Our target was a prolyl 4-hydroxylase alpha subunit Fe(2+) 2OG dioxygenase domain-containing protein from Pseudomonadota: MKKLKLPKINLSETWYLKDKPGFASTLKYRYSSYHVTEQTRKLVQSLFPKDFFNENVKIMAQVVEHDFNNDIHKDTSRLLALNYMIDTGGQNAHVGLYDEDKKLVSTYKQVPGEWCMLETQKYHAVHEVETMRLSVTVYFKKIDKVQLEWINAQVQD

We began with this nanobody, numbered sequentially along its chain: QVQLVESGGGLVQAGGSLRLSCAASGRTRLIYAMGWFRQAPGKEREIVGAIIWSDGSTYYADSVRGRVTISRDYAQNTVYLQMNSLKPEDTAVYYCAAEFLALGNKVLDPEYYIYWGQGTQVTVSS

Predicted complex (target, then binder):
Amino acid sequence: MKKLKLPKINLSETWYLKDKPGFASTLKYRYSSYHVTEQTRKLVQSLFPKDFFNENVKIMAQVVEHDFNNDIHKDTSRLLALNYMIDTGGQNAHVGLYDEDKKLVSTYKQVPGEWCMLETQKYHAVHEVETMRLSVTVYFKKIDKVQLEWINAQVQD
Amino acid sequence: QVQLVESGGGLVQAGGSLRLSCAASGRTRLIYAMGWFRQAPGKEREIVGAIIWSDGSTYYADSVRGRVTISRDYAQNTVYLQMNSLKPEDTAVYYCAAEFLALGNKVLDPEYYIYWGQGTQVTVSS
Repeated sequence: MKKLKLPKINLSETWYLKDKPGFASTLKYRYSSYHVTEQTRKLVQSLFPKDFFNENVKIMAQVVEHDFNNDIHKDTSRLLALNYMIDTGGQNAHVGLYDEDKKLVSTYKQVPGEWCMLETQKYHAVHEVETMRLSVTVYFKKIDKVQLEWINAQVQD
Repeated sequence: QVQLVESGGGLVQAGGSLRLSCAASGRTRLIYAMGWFRQAPGKEREIVGAIIWSDGSTYYADSVRGRVTISRDYAQNTVYLQMNSLKPEDTAVYYCAAEFLALGNKVLDPEYYIYWGQGTQVTVSS
């Protein structure tokens, strides 16, 4: 998981649509996604190059509830996610990153206002979520070389 | 930015051996994998093999399996391609490339390699 040089964004109190859920969420993962407002979509898109967003790139609100049971997993359809943290879900909430044997390799504690890249095709899990965890997620179902090159240029050392 | 410089190409007799080197510089700490690719005249660029930077795990194309070895010098940011039992069919420009993201098992897919060297010519005479 890697920090990005993308700027903080100023979101309104009504930046996503609680009555318009995305396709994600099962009781197993306790994962909810929601469509963002048009204002929020335009704001997020403005951080990226012209024509960066196509049908393979989605902008959603991502909500993790406090009773979240999170198995170590790889995403089935997401290749990559860029996450903007709004509410971590607790002082100790963090991401665990795992090797192919599901042994813990590292942890990442994201802070509010931070953009991070999550390599969703590696084993990962979210831990110690005590309150609602809330983020903007920009995720890729497919990714081209131009998008990939630009994203790598944003990676902060 | 990462810069990649290949060396060690040249003319070699069939059945001979050659070792290619690729020195990486710049933001090298972000490298996930290094790949070797080749392109013969009039053909598509093809994978030779790849190495995972952190643990040294290697992957090879079927066309070269058993004849090539990829290794690394982590301290010098250098990857090597040792080629043995060379055939005229191995004549090509050989490229070093770097990947920064673990996008599943994409280390054999040139689409996910962002930084490329200029290439080094290998010519195998009969």

Every structure and binding outcome here was predicted rather than measured.

The first design, with L108G and I114A in CDR3, was predicted to fall far behind the starting nanobody, our initial template. L108 had no stable target contact, but I114 had rested on the target's helical L148, E149 and N152. With both side chains cut back, the binder could not be placed reliably, perhaps because it lost hydrophobic cover over that helix.

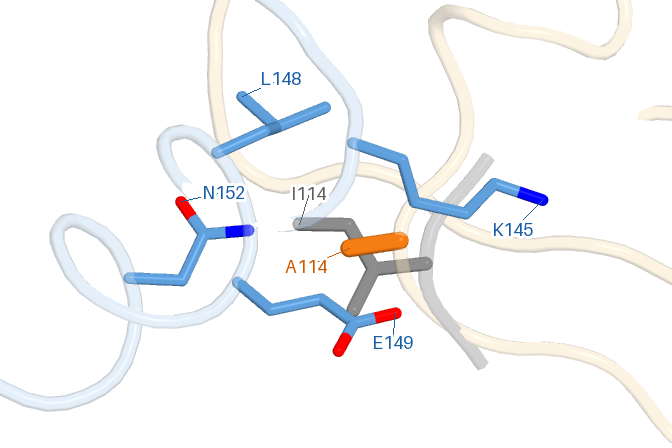
I114A is shown beside target K145, L148, E149 and N152, with the old side chain gray, the new orange and the target's residues blue. The close-ups each come from a single predicted structure, whose polar contacts are dashed; the text counts only contacts that most of the models share.

K106G and I114V, also in CDR3, sharply weakened predicted binding. K106 had made no lasting contact, and valine shortened the helix-facing side chain by just one carbon, yet no credible complex emerged. Either mutation could have been responsible.

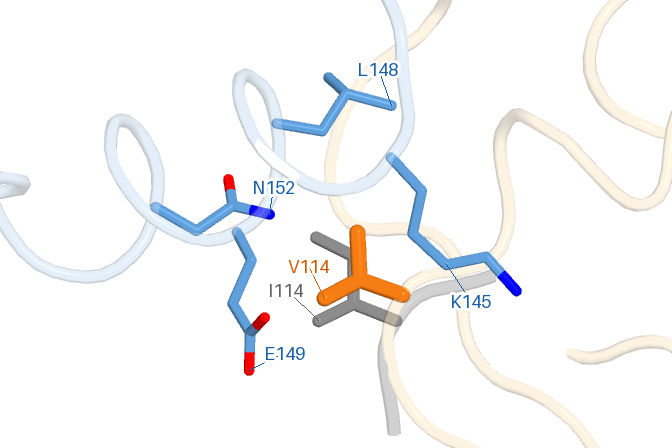
I114V is shown beside target K145, L148, E149 and N152.

With R29S in CDR1 and S57N in CDR2, the nanobody was expected to bind better, and it became the template. R29 had only grazed target D157, while S29 made no stable contact, nor did either residue at 57. Binder I114 traded target N152 for K145, but the contacts did not really explain the gain.

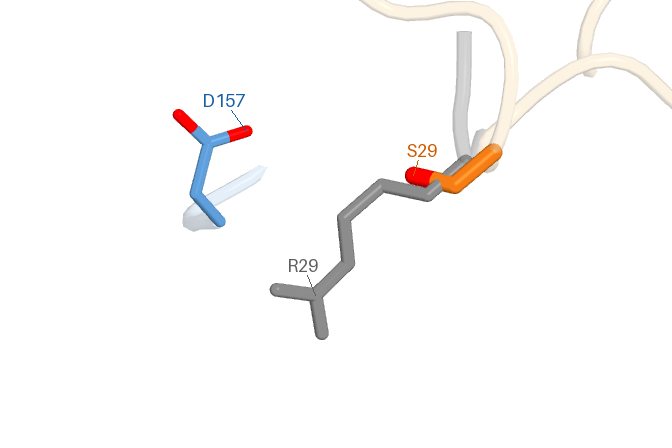
R29S is shown near target D157.

Under R27K in CDR1 and A102K in CDR3, modelled binding was impaired, so the template stayed. K27 gave up arginine's salt bridge to target D157, though it hydrogen-bonded to the target backbone at N152 as well as V155. K102 exchanged a backbone hydrogen bond to target E119 for a salt bridge to target E100. The new lysines also approached target K5 and K74, respectively, so repulsion may have contributed.

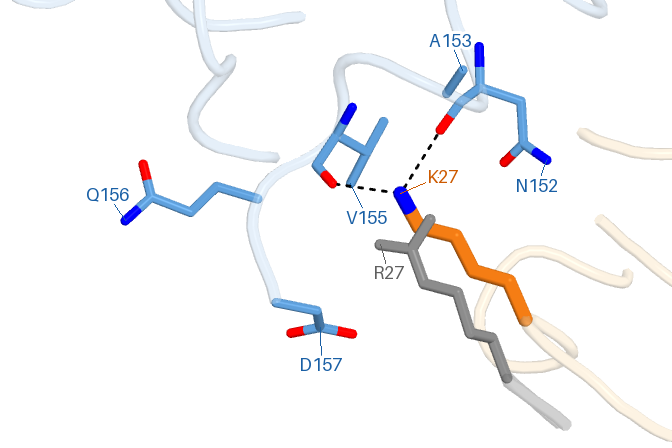
R27K is shown with target N152, A153, V155, Q156 and D157.

When R27K was paired with F100L in CDR3, the complex was predicted to form more readily, and both mutations were carried forward. K27 again lost the salt bridge and sat near target K5, but lay against target N152 and A153, with hydrogen bonds to N152 and V155. L100 kept phenylalanine's contact with target N152 and lost the backbone hydrogen bond to target K2. The binder shifted, bringing its L30 onto target M117 and N152 and lifting its A102 off target E119 and K122. Lysine's value at 27 thus seemed to depend on the accompanying mutation.

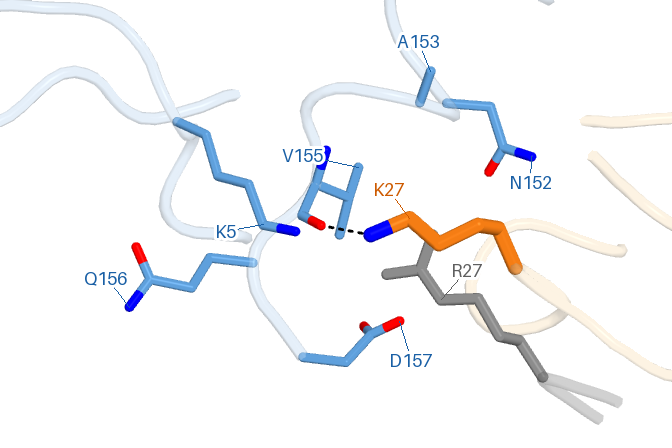
R27K is shown with target K5, N152, A153, V155, Q156 and D157.

The binder with K27R and S29R was computed to perform far below this new template. These mutations replaced K27, with its hold on target N152, A153 and V155, and S29, which by now hydrogen-bonded to target D157. No dependable arrangement was found. Both arginines had been present at the start, so they may simply have been too bulky for the shifted interface.

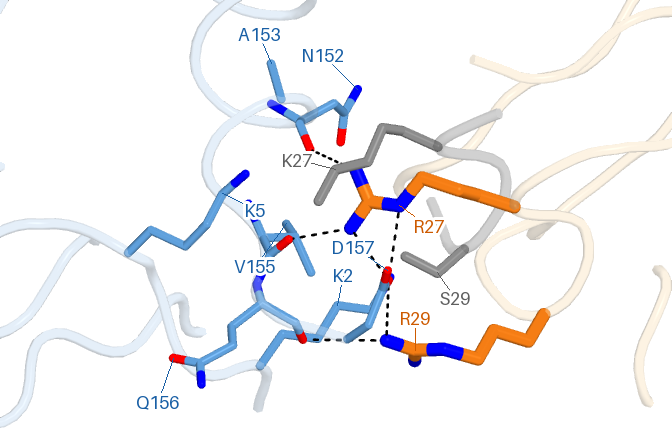
K27R and S29R are shown among target K2, K5, N152, A153, V155, Q156 and D157.

In CDR3, Y113W and Y115P greatly weakened modelled binding. The backbone of Y113 had hydrogen-bonded to target K145, while Y115 had leaned on target E149 and hydrogen-bonded to N152. The new design had no convincing placement. Proline may have removed useful surface or bent the loop, although its effect could not be separated from tryptophan's.

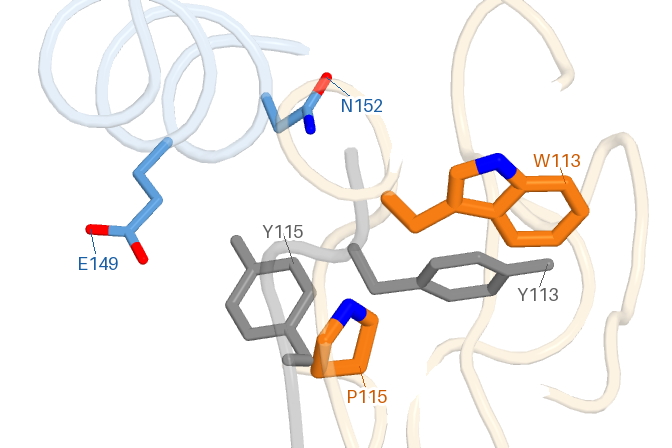
Y115P and Y113W are shown with target E149 and N152.

With K27R and I114V in place, the nanobody was expected to bind far worse. K27 had engaged target N152, A153 and V155, and I114 had covered target K145 and L148. Disturbing both ends of that stretch may have been too much, but the complex was too uncertain to reveal new contacts.

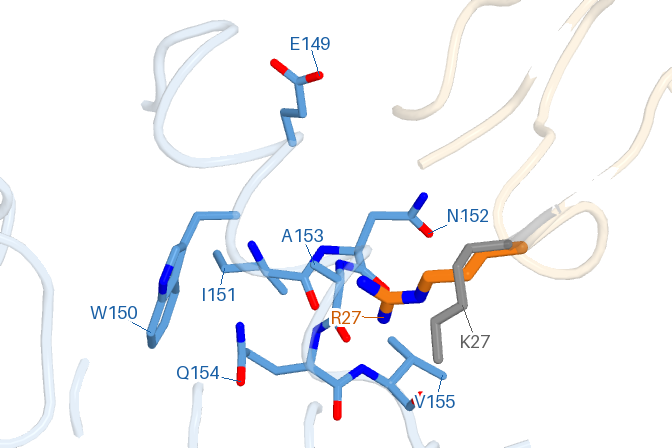
K27R, overlaid on the template's pose, is shown along target residues E149 through V155.

Predicted binding under S29R and L103Y was severely impaired. Serine's hydrogen bond to target D157 and CDR3 leucine's contacts with target L79 and L148 gave way to no reliable binding mode. Both replacements were larger, so crowding was one possible cause.

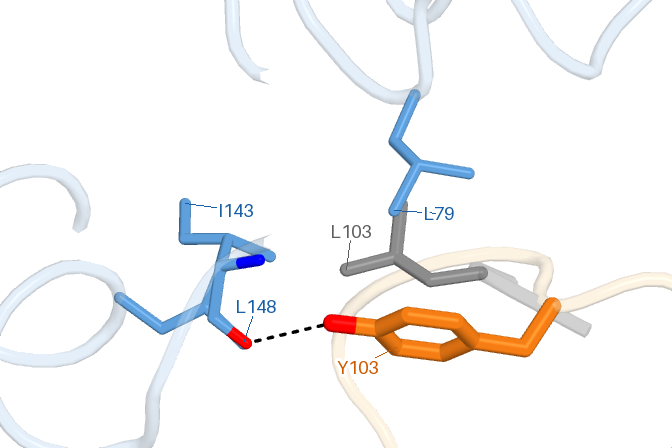
L103Y is shown with target L79, I143 and L148.

Upon K27Q and L100F, the complex was computed to form much less readily. Both outgoing residues had touched target N152, and their replacements could not be positioned with confidence. This design differed from the earlier R29S and S57N template only in having glutamine for arginine at 27, which suggested that a positive charge there mattered.

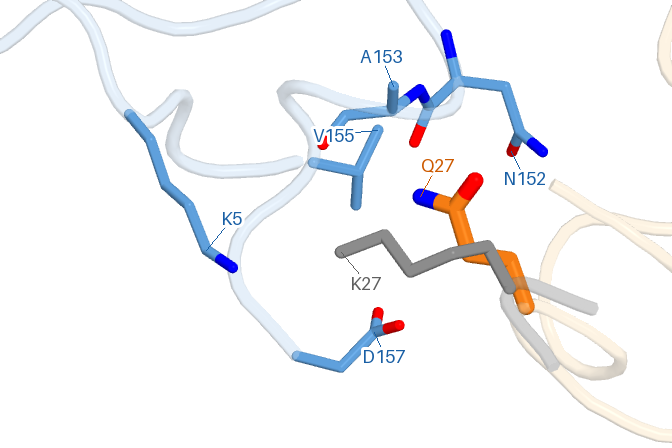
K27Q, overlaid on the template's pose, is shown with target K5, N152, A153, V155 and D157.

The binder with L101M and Y115P was predicted to trail the template by a wide margin. In CDR3, L101 had nestled among target L80, M117, E119 and L148, a largely hydrophobic patch, while Y115 had met target E149 and N152. No trustworthy complex remained. Proline at 115 was again a suspect, but again it had not been changed alone.

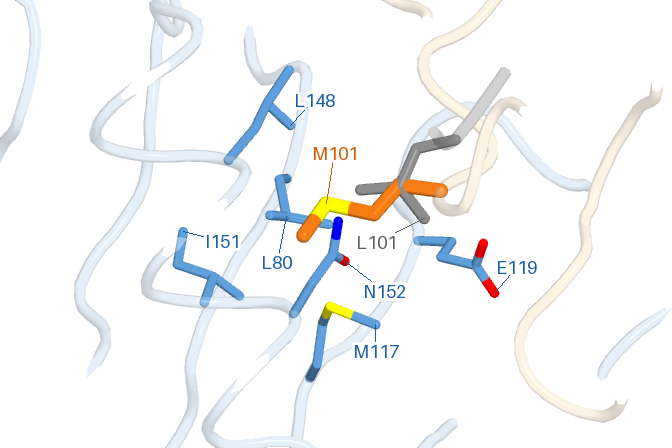
L101M is shown with target L80, M117, E119, L148, I151 and N152.

L30M in CDR1, together with L101M, strongly weakened computed binding. M30 kept leucine's contacts with target M117, N152 and V155 and added I151. M101 held on to target L80, E119 and L148 but lost M117, and binder L103 left target L79. These modest changes hardly explained so large a drop, though flexible methionine may have fitted less snugly than branched leucine.

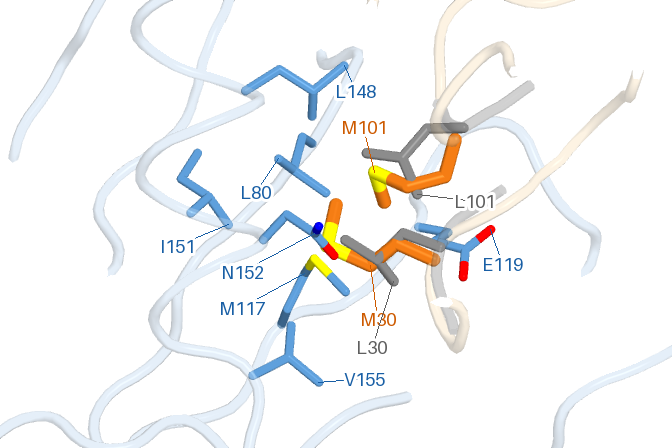
L30M and L101M are shown among target L80, M117, E119, L148, I151, N152 and V155.

With Y113P and Y115F, the nanobody was expected to bind better, and this design became the template. In place of tyrosine's backbone hydrogen bond to target K145, P113 pressed against target D144, K145 and L148. F115, lacking the hydroxyl, lost the hydrogen bond to target N152 but spread from E149 onto K145 and L148. Meanwhile, binder Y112 reached target L79 as binder L103 withdrew from L79 and L148. Together, the two nonpolar rings probably suited the helix's leucine and the carbon portions of its charged side chains.

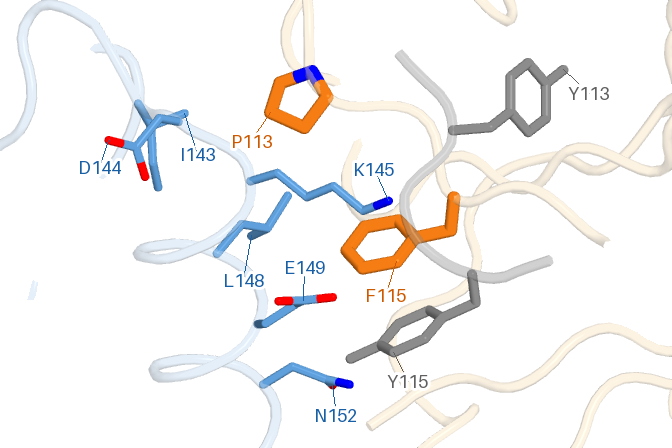
Y115F and Y113P are shown with target I143, D144, K145, L148, E149 and N152.

Under P113Y and I114V, predicted binding was roughly preserved, and the template was retained. Y113 merely brushed target K145, but V114 settled onto target K145, L148 and E149, where isoleucine had by then only skimmed K145. Binder Q1 gained hydrogen bonds to target E149 and N152, while binder K27 lost a salt bridge it had acquired with target D157. Gains and losses apparently balanced, so valine at 114 was tolerable in this setting.

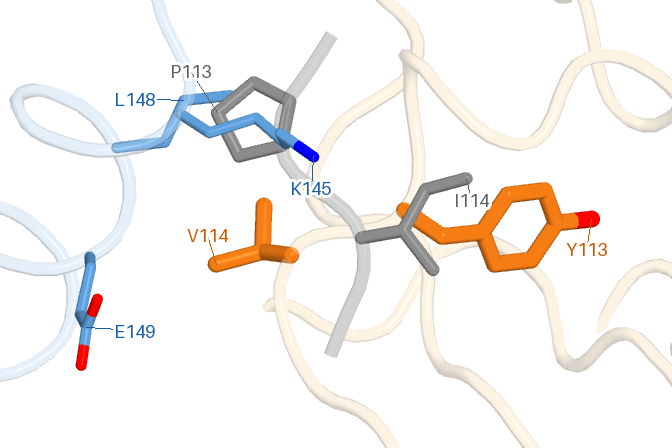
P113Y and I114V are shown with target K145, L148 and E149, with the template overlaid on the new pose.

Upon S29F and Y112I, the complex was predicted to form far less readily. S29 had hydrogen-bonded to target D157, and Y112 had rested on target L79. Phenylalanine could not supply that hydrogen bond, and isoleucine may have lacked tyrosine's reach, but there was no reliable structure in which to check.

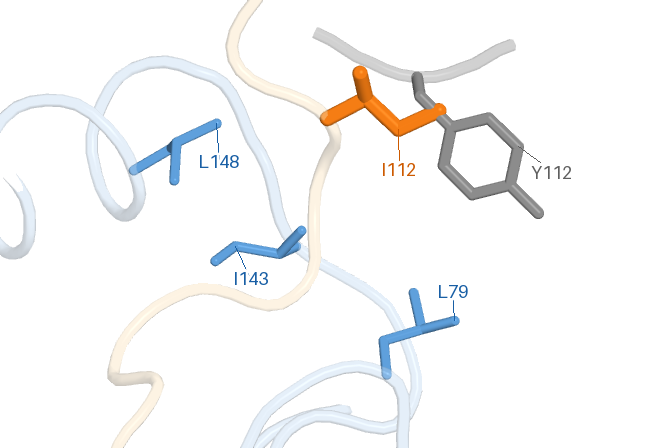
Y112I, overlaid on the template's pose, is shown with target L79, I143 and L148.

The best design overall therefore carried R27K, R29S, S57N, F100L, Y113P and Y115F. It was predicted to bind far better than the starting nanobody, with moderate confidence in its interface, and this was its sequence: QVQLVESGGGLVQAGGSLRLSCAASGKTSLIYAMGWFRQAPGKEREIVGAIIWSDGNTYYADSVRGRVTISRDYAQNTVYLQMNSLKPEDTAVYYCAAELLALGNKVLDPEYPIFWGQGTQVTVSS

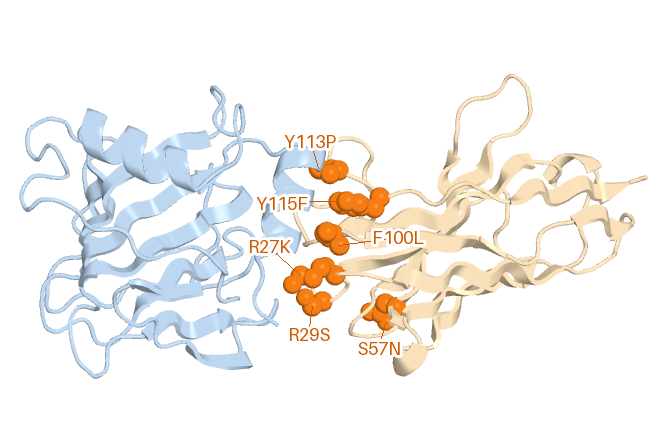
The final complex is shown with the target pale blue, the binder pale orange and the side chains that differ from the start as orange spheres.

So what did this target want from a binder? The predictions favored a nonpolar CDR3 face: leucine at 100 against target L148 and N152, leucine at 101 among target L80, M117, E119 and L148, and tyrosine at 112 on target L79. Proline at 113 and phenylalanine at 115 covered the target's helix around K145 and L148, although tyrosine at 113 with valine at 114 did about as well. In CDR1, they favored lysine at 27 and a small polar serine at 29, both reaching target D157, with leucine at 30 against target M117, N152 and V155.

They disfavored designs with bulky residues at 29, glutamine or a restored arginine at 27, methionine at 101, or proline at 115. Because the mutations came in pairs, those cautions applied most firmly to the combinations tried.